# Nanobody side chains against a cupin protein

The surface this nanobody covers is built mainly from β-strands and their adjoining loops, with hydrophobic side chains lying among several arginines. It belongs to a quercetin dioxygenase-like cupin family protein from Actinomycetes.

Target sequence: MHKHSLEALAREMGQRAAEASSGRAARTVYGGHETRLRQTVIALRADAQLAEHANPGDTTLLVITGRLRLRAGEVSWEGRDGDLLAVPDAPHSVEALTDTAFLLTAVNR

Starting nanobody: QLQLVESGGGLVQAGGSMRLSCAASRNIAGLLMGWHRQAPGKQRELVAKIFEDDIDYADSVKGRFTISRDNTKNTVYLQMNSLKVEDTAVYYCAALEIFSLKEYWGQGTQVTVSS

Predicted complex (target, then binder):
């Protein structure tokens, strides 16, 4: 039985992202290879990006703090604290507009 | 496409050390990289995983094994110290795309620990 504070994780991961050369940090908080569900807290320093080349399937992104842009082809969405975004089933990228932390939820198929 | 090729396996005496390498055919930044193993007659199990600064180990290897990576060489390592006979297994390198959960697997390298 595990409990996680998303606010505390966002703060911790934000500090780690600021120190990382990539500007990114991540912590898996639920699941792994053997589960259907995986949830990961990701932090990005402002202007850092995270791109995905494969189609994600059933994936959502919950912004914990900050602002980000989710782009797929010519379409983009911005999100901020508390926004829940459905990730398009297409190649996409996430760009931090400010120091940002979000919860990524994905499903093993 | 991503290809993963393991190397460094072989025969080692109990108490010894061995370092496994996994060379990737493209940039591994942004991927969750890991090592799994499968002993004869057992299910494949996670040994270690790394994503950015997020590192996790199976309880059975904590303190003895270290995962690391070199993004400039697109390579992931597993340093195995204080090896035990029960560490004998085929070791597989794996990569996971964090959004799609698409998995890529190497063909495996045999590690045999003799008493």
């Amino acid at each position: 039985m595990h409990k996680h504070s998303l606010e505390a994780l966002a703060r911790e991961m934000g500090q780690r992202a600021a120190e990382a050369s990539s500007g990114r940090a991540a912590r898996t908080v639920y699941g792994g290879h053997e589960t259907r569900l995986r949830q990961t807290v990701i932090a990005l320093r402002a202007d850092a990006q995270l791109a995905e080349h494969a189609n994600p399937g059933d994936t959502t992104l919950l912004v914990i703090t900050g602002r980000l842009r989710l782009r797929a082809g010519e379409v983009s969405w911005e999100g901020r604290d508390g926004d829940l975004l459905a990730v398009p089933d297409a190649p996409h990228s996430v760009e931090a507009l400010t120091d940002t932390a979000f919860l990524l939820t994905a499903v093993n198929r | 496409q991503l290809q993963l090729v393991e190397s460094g396996g072989g025969l080692v005496q109990a108490g010894g050390s061995m370092r496994l390498s996994c060379a990737a055919s493209r940039n591994i930044a942004g991927l969750l990289m890991g090592w799994h193993r499968q002993a004869p007659g057992k299910q494949r199990e996670l040994v270690a995983k790394i994503f950015e600064d997020d590192i996790d180990y199976a309880d059975s290897v904590k303190g003895r094994f270290t995962i690391s990576r070199d993004n400039t060489k697109n390579t992931v390592y597993l340093q195995m110290n204080s090896l035990k006979v029960e560490d004998t297994a085929v070791y597989y390198c794996a990569a996971l795309e964090i959004f799609s959960l698409k998995e890529y697997w190497g063909q495996g390298t045999q590690v045999t620990v003799s008493s």

All structures and outcomes here come from computational prediction, with nothing measured in an experiment. Residues are numbered sequentially along each chain rather than by an antibody scheme. Every change is in the binder, and each variant is made from, and ranked against, the best design so far.

## Variant 1

What does Glu52Tyr/Leu101Asn do to the starting design?

The modelled interaction gets stronger, and both changes are carried forward. In CDR2, Tyr52 gives up a salt bridge to target Arg24 and only grazes target Ala26. In CDR3, Asn101 trades some of leucine's packing for hydrogen bonds to target Arg38 and the Val107 backbone. The binder also shifts, moving its Lys49 away from the like charge of target Arg38 and into a salt bridge with target Glu34. That relief may matter as much as either new side chain.

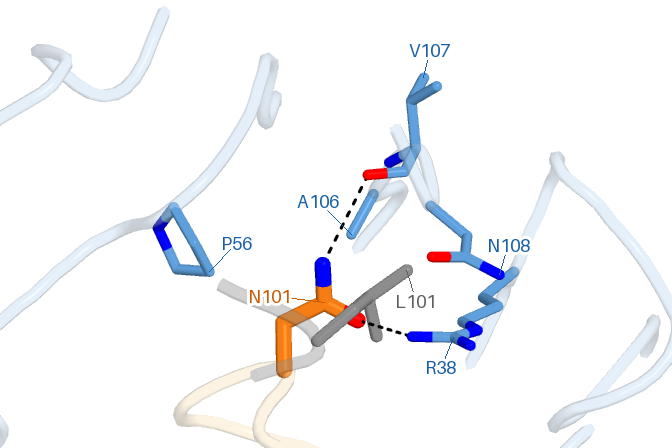
Leu101Asn is shown with the old side chain gray, the new one orange and target residues, including Arg38 and Val107, blue. The close-ups each come from a single predicted structure, whose polar contacts are dashed; the description keeps to bonds found in a majority of the models.

## Variant 2

How does Ile98Met/Ser100Phe/Asn101Gly, all in CDR3, fare?

The predicted interaction is far weaker, with no reliable binding position. Previously, Ile98 rests against target Thr40, Ser100 brushes target Ala54 and Pro56, and Asn101 supplies hydrogen bonds. Glycine removes that side chain and may loosen the loop, but the three effects cannot be separated.

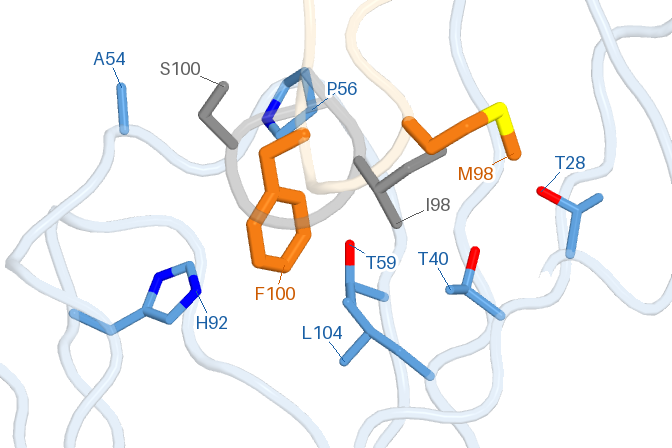
Ser100Phe and Ile98Met appear with target Thr40, Ala54 and Pro56.

## Variant 3

What follows from Asp54Trp/Ser100Arg?

Modelled binding weakens sharply, and the binder's placement becomes uncertain. Tryptophan cannot keep the salt bridge between CDR2's Asp54 and target Arg27, while Arg100 brings positive charge toward an arginine-rich surface. Either could contribute.

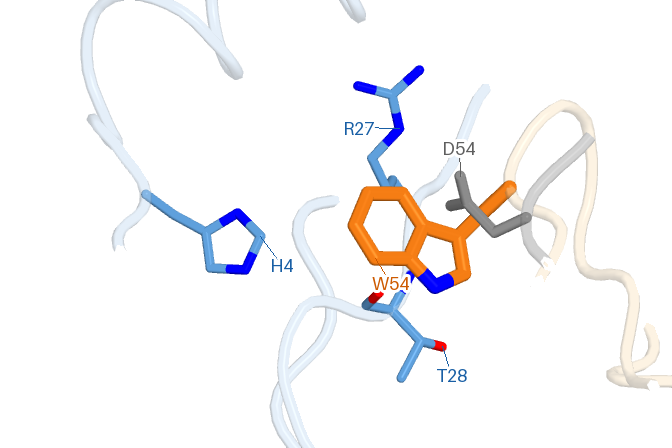
Asp54Trp is drawn with target His4, Arg27 and Thr28.

## Variant 4

Where does Phe51Pro/Tyr52Leu/Leu96Val rank?

It ranks lower, with a weaker modelled interaction and no dependable pose. In the best design so far, Phe51 of CDR2 lies along target Ala26, Arg27 and Thr28, and Leu96 of CDR3 meets target Gly32 and Arg38. Proline and valine offer less packing surface, and proline may also distort the backbone.

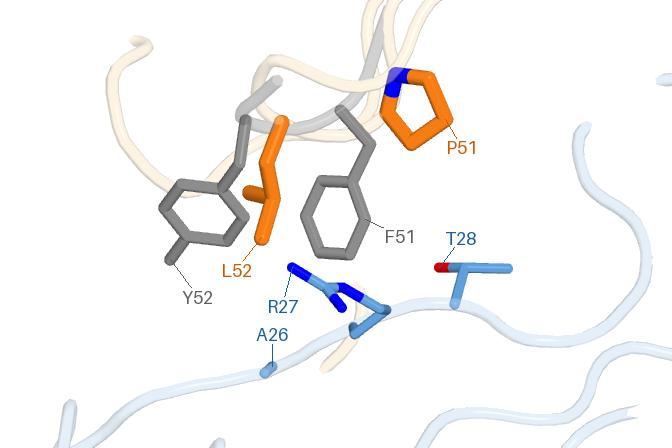
Phe51Pro and Tyr52Leu are laid onto the earlier pose beside target Ala26, Arg27 and Thr28.

## Variant 5

What happens with Asn101Glu/Tyr104Thr in CDR3?

The computed interaction becomes much weaker, leaving the arrangement unresolved. Binder Tyr104 only skims target His33, whereas Asn101 is closely engaged. Glutamate might seem a natural partner for target Arg38, but its charge may sit poorly beside target Pro56 and Ala106. Losing the tyrosine could also matter.

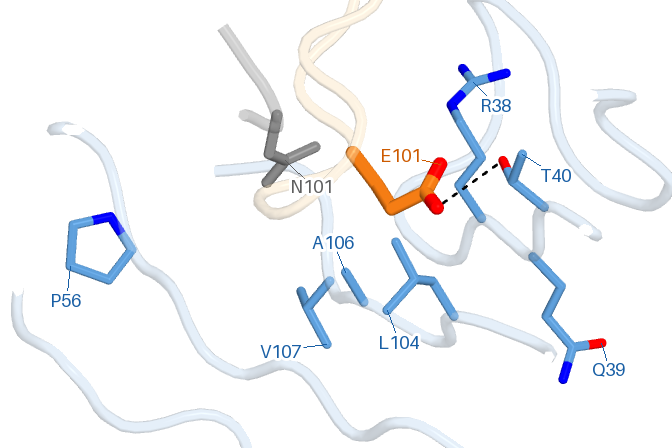
Asn101Glu is shown with target Arg38, Pro56, Ala106 and Val107.

## Variant 6

How does Leu32Asp/Tyr52Ile/Asn101Leu compare?

The modelled interaction is about the same, so the changes are not kept. Asp32 in CDR1 replaces glancing contacts with a salt bridge to target Arg38. Ile52 settles against target Arg24, Ala25 and Ala26, and Leu101 regains its original packing. However, the binder shifts, and its Lys49 leaves target Glu34 to sit near Arg38 again. The gains and losses plausibly cancel.

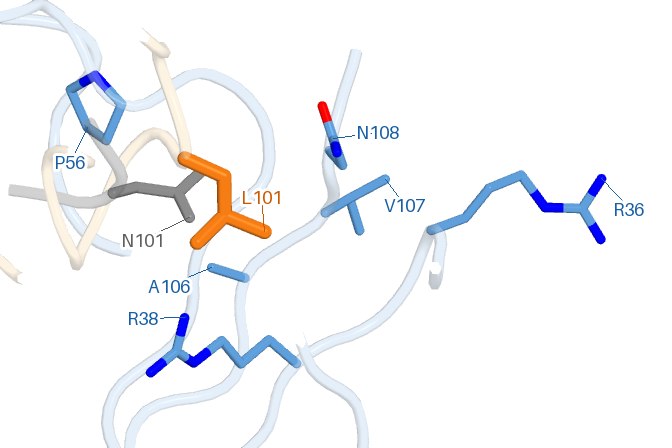
Asn101Leu appears with target Arg38, Ala106, Val107 and Asn108.

## Variant 7

What is the effect of Leu32His/Phe51Glu/Phe99Leu?

Predicted binding holds roughly steady, and the best design so far stands. His32, like leucine, makes only light contact. Glu51 loses packing against target Ala26 but hydrogen-bonds to Thr28. In CDR3, Leu99 still reaches target Leu50, His92 and Val94, suggesting that a sizeable aliphatic side chain can stand in for phenylalanine in this largely hydrophobic pocket.

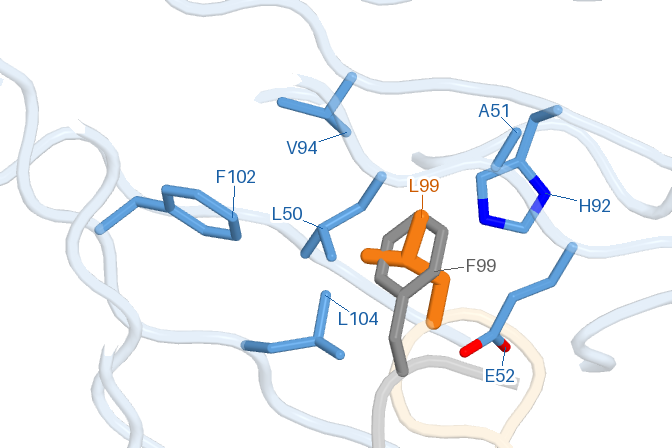
Phe99Leu is drawn with target Leu50, His92, Val94 and Leu104.

## Variant 8

What does Leu32Ser/Asn101Leu do?

It leaves the modelled interaction essentially unchanged and is set aside. Ser32 makes no lasting contact, though leucine has little to lose there. Leu101 exchanges asparagine's hydrogen bonds for packing against target Arg38, Ala106, Val107 and Asn108 as the binder shifts. This patch appears to accept either kind of contact.

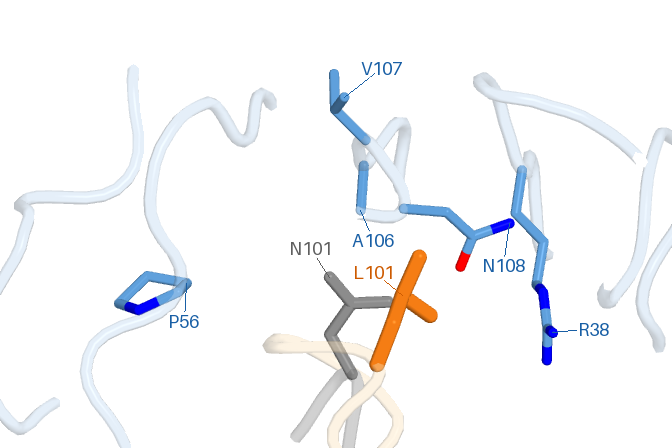
Asn101Leu is shown beside target Arg38, Pro56 and Val107.

## Variant 9

How does the design respond to Phe51Ser/Phe99Val?

Its modelled interaction gets weaker. Ser51 hydrogen-bonds to the backbone of target Thr28 but loses the ring's packing. Val99 keeps target Leu50 while losing His92, Ser93 and Val94. Since variant 7 replaces both rings without a net cost, valine may be too short for a pocket that leucine can reach, although neither change is tested alone.

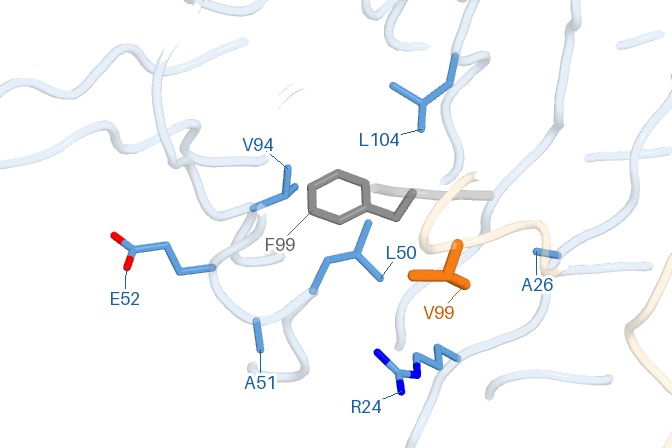
Phe99Val appears with target Leu50, Val94 and Leu104.

## Variant 10

What comes of Leu32Gly/Ser100Leu?

The predicted interaction weakens, and no trustworthy pose emerges. Both original residues touch the target only lightly, so their contacts do not explain the result.

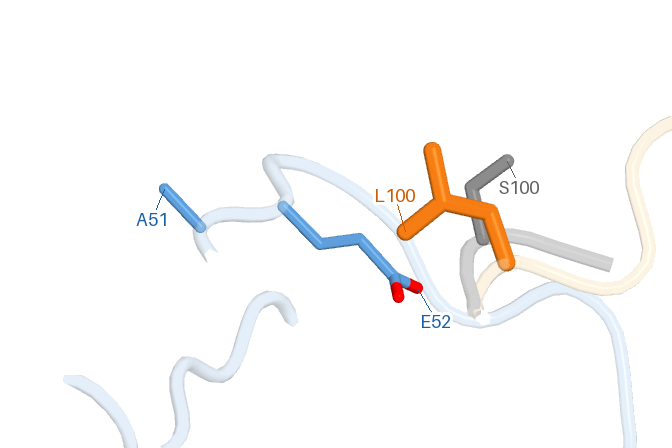
Ser100Leu is laid onto the earlier pose near target Ala51 and Glu52.

## Variant 11

How does Phe51Tyr/Ala95Gln fare?

Computed binding is far weaker, and the binder cannot be placed with confidence. Tyrosine adds a hydroxyl to a ring lying against the target strand from Ala26 to Thr28. Glutamine adds bulk at CDR3's Ala95, whose backbone hydrogen-bonds to target His33. Crowding at either site is a possible cause.

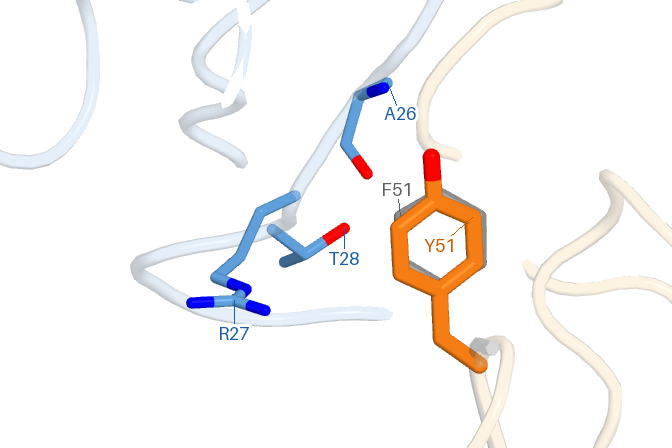
Phe51Tyr is overlaid on the earlier pose with target Ala26, Arg27 and Thr28.

## Variant 12

What does Ser100Arg/Glu103Tyr do in CDR3?

The modelled interaction stays about level, and neither change is retained. In a shifted pose, Arg100 lies against target Asn55 and Pro56, and its backbone hydrogen-bonds to target Arg38. Tyr103 replaces a salt bridge to that arginine with packing. Arg100 is therefore tolerable in this setting, which points tentatively to Asp54Trp as the problem in variant 3.

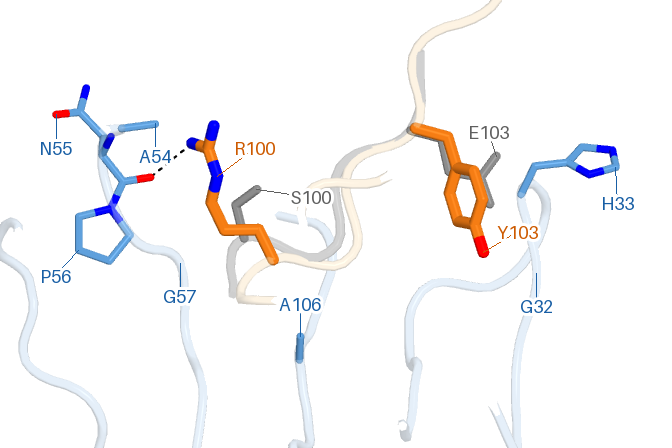
Ser100Arg and Glu103Tyr appear with target His33, Asn55 and Pro56, with the old binder laid onto the new pose.

## Variant 13

Where does Gly30Asp/Tyr52Ile/Asn101Leu rank?

The modelled interaction gets far stronger, and all three changes are carried forward. Where Gly30 of CDR1 has no lasting contact, aspartate forms a salt bridge with target Arg24, rests against Leu50 and hydrogen-bonds to the Ala51 backbone. The pose shifts, and the backbone of binder Ala29 also bonds to target Arg24.

Ile52 and Leu101 pack as they do in variant 6, which carries Leu32Asp instead of Gly30Asp and shows no gain. That comparison suggests Asp30 is the main contributor, perhaps by anchoring CDR1, though it may depend on its companions.

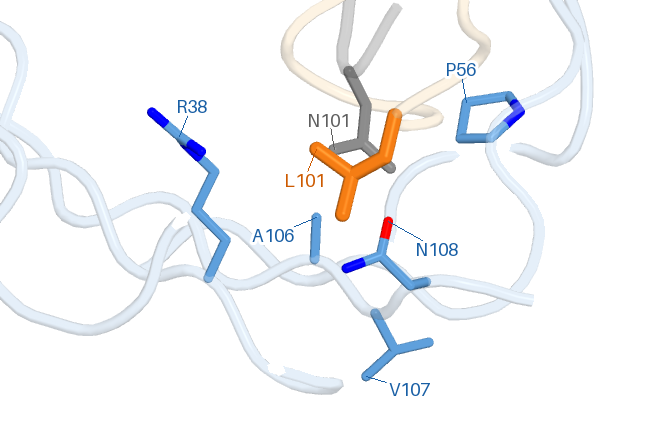
Asn101Leu is drawn among target Arg38, Ala106, Val107 and Asn108.

## Variant 14

What happens with Arg26Asn/Leu32Glu in CDR1?

Predicted binding strengthens, and both changes are kept. Asn26 gives up arginine's contact with target His53, while Glu32 turns a faint touch on target Arg38 into a salt bridge. The acid may offset repulsion between that arginine and binder Lys49. Asp32 makes the same bridge in variant 6 without a net gain, so side-chain length, the surrounding design or removal of binder Arg26 may also count.

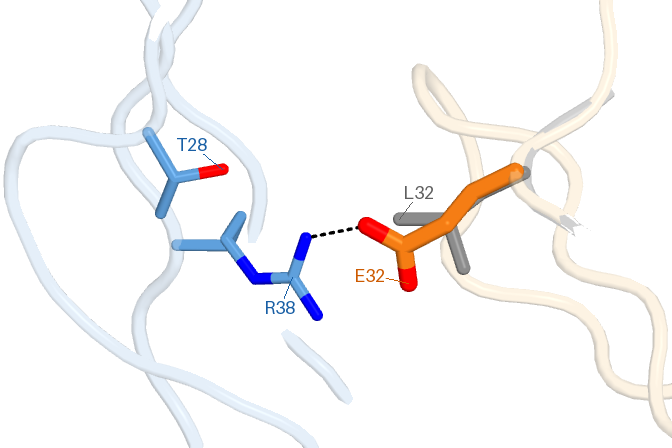
Leu32Glu is shown with target Thr28 and Arg38.

## Variant 15

What is the effect of Asp30Tyr/Asp54His?

The modelled interaction gets much weaker. Tyr30 still touches target Arg24, Leu50 and Ala51, but the salt bridge and hydrogen bond disappear, as does the bond from binder Ala29. His54 keeps contact with target Arg27 but loses the hydrogen bonds to Thr28. Packing apparently cannot replace these polar contacts, though each change's share is unknown.

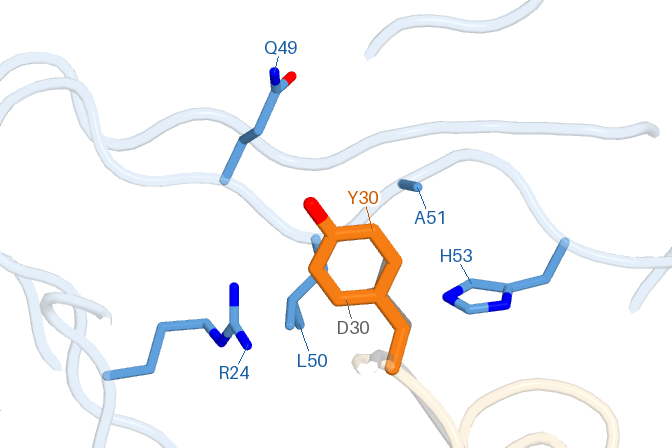
Asp30Tyr appears with target Arg24, Leu50 and Ala51.

## Variant 16

How does Asp53Lys/Phe99Tyr compare?

Expected binding is far weaker, with no convincing pose. In the best design so far, Asp53 of CDR2 forms a salt bridge with target Arg16, which lysine would probably repel. Binder Phe99 sits among target Leu50, Val87, Val94 and Leu104, where burying a hydroxyl could be costly. Either change might account for the loss.

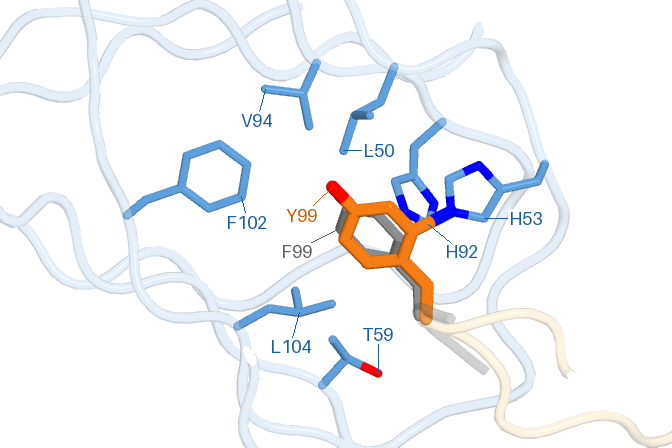
Phe99Tyr is drawn with target Leu50, His92, Val94 and Leu104.

## What this target wants from a binder

The best design overall is variant 14, with a far stronger predicted interaction than the start and a confidently modelled interface. Its net changes are Arg26Asn/Gly30Asp/Leu32Glu/Glu52Ile.

Final sequence: QLQLVESGGGLVQAGGSMRLSCAASNNIADLEMGWHRQAPGKQRELVAKIFIDDIDYADSVKGRFTISRDNTKNTVYLQMNSLKVEDTAVYYCAALEIFSLKEYWGQGTQVTVSS

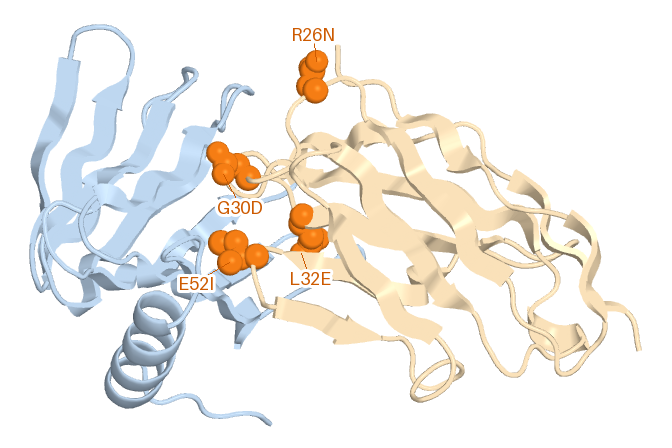
The whole final complex shows the target in pale blue, the binder in pale orange and side chains that differ from the start as orange spheres.

The predictions favor acidic side chains facing the target's arginines: binder Asp30 at Arg24, Glu32 at Arg38 and Asp53 at Arg16. Binder Asp54 adds hydrogen bonds to target Thr28.

They also favor hydrophobic packing, with binder Phe51 and Ile52 on the strand around target Ala26, Phe99 in the pocket around target Val94, and Leu101 beside target Ala106 and Val107. In some settings, binder Glu51, Leu99 and Asn101 are tolerated. Binder Ser100 supplies a small polar group that hydrogen-bonds to target Glu52.

The predictions disfavor variants that replace the acids at binder positions 30, 53 and 54 with aromatic or basic residues. The same holds for proline, serine or tyrosine at 51, valine or tyrosine at 99, large hydrophobic residues at 100, and glycine or glutamate at 101. Each of these is tested alongside other changes, so the cautions apply most firmly to those combinations.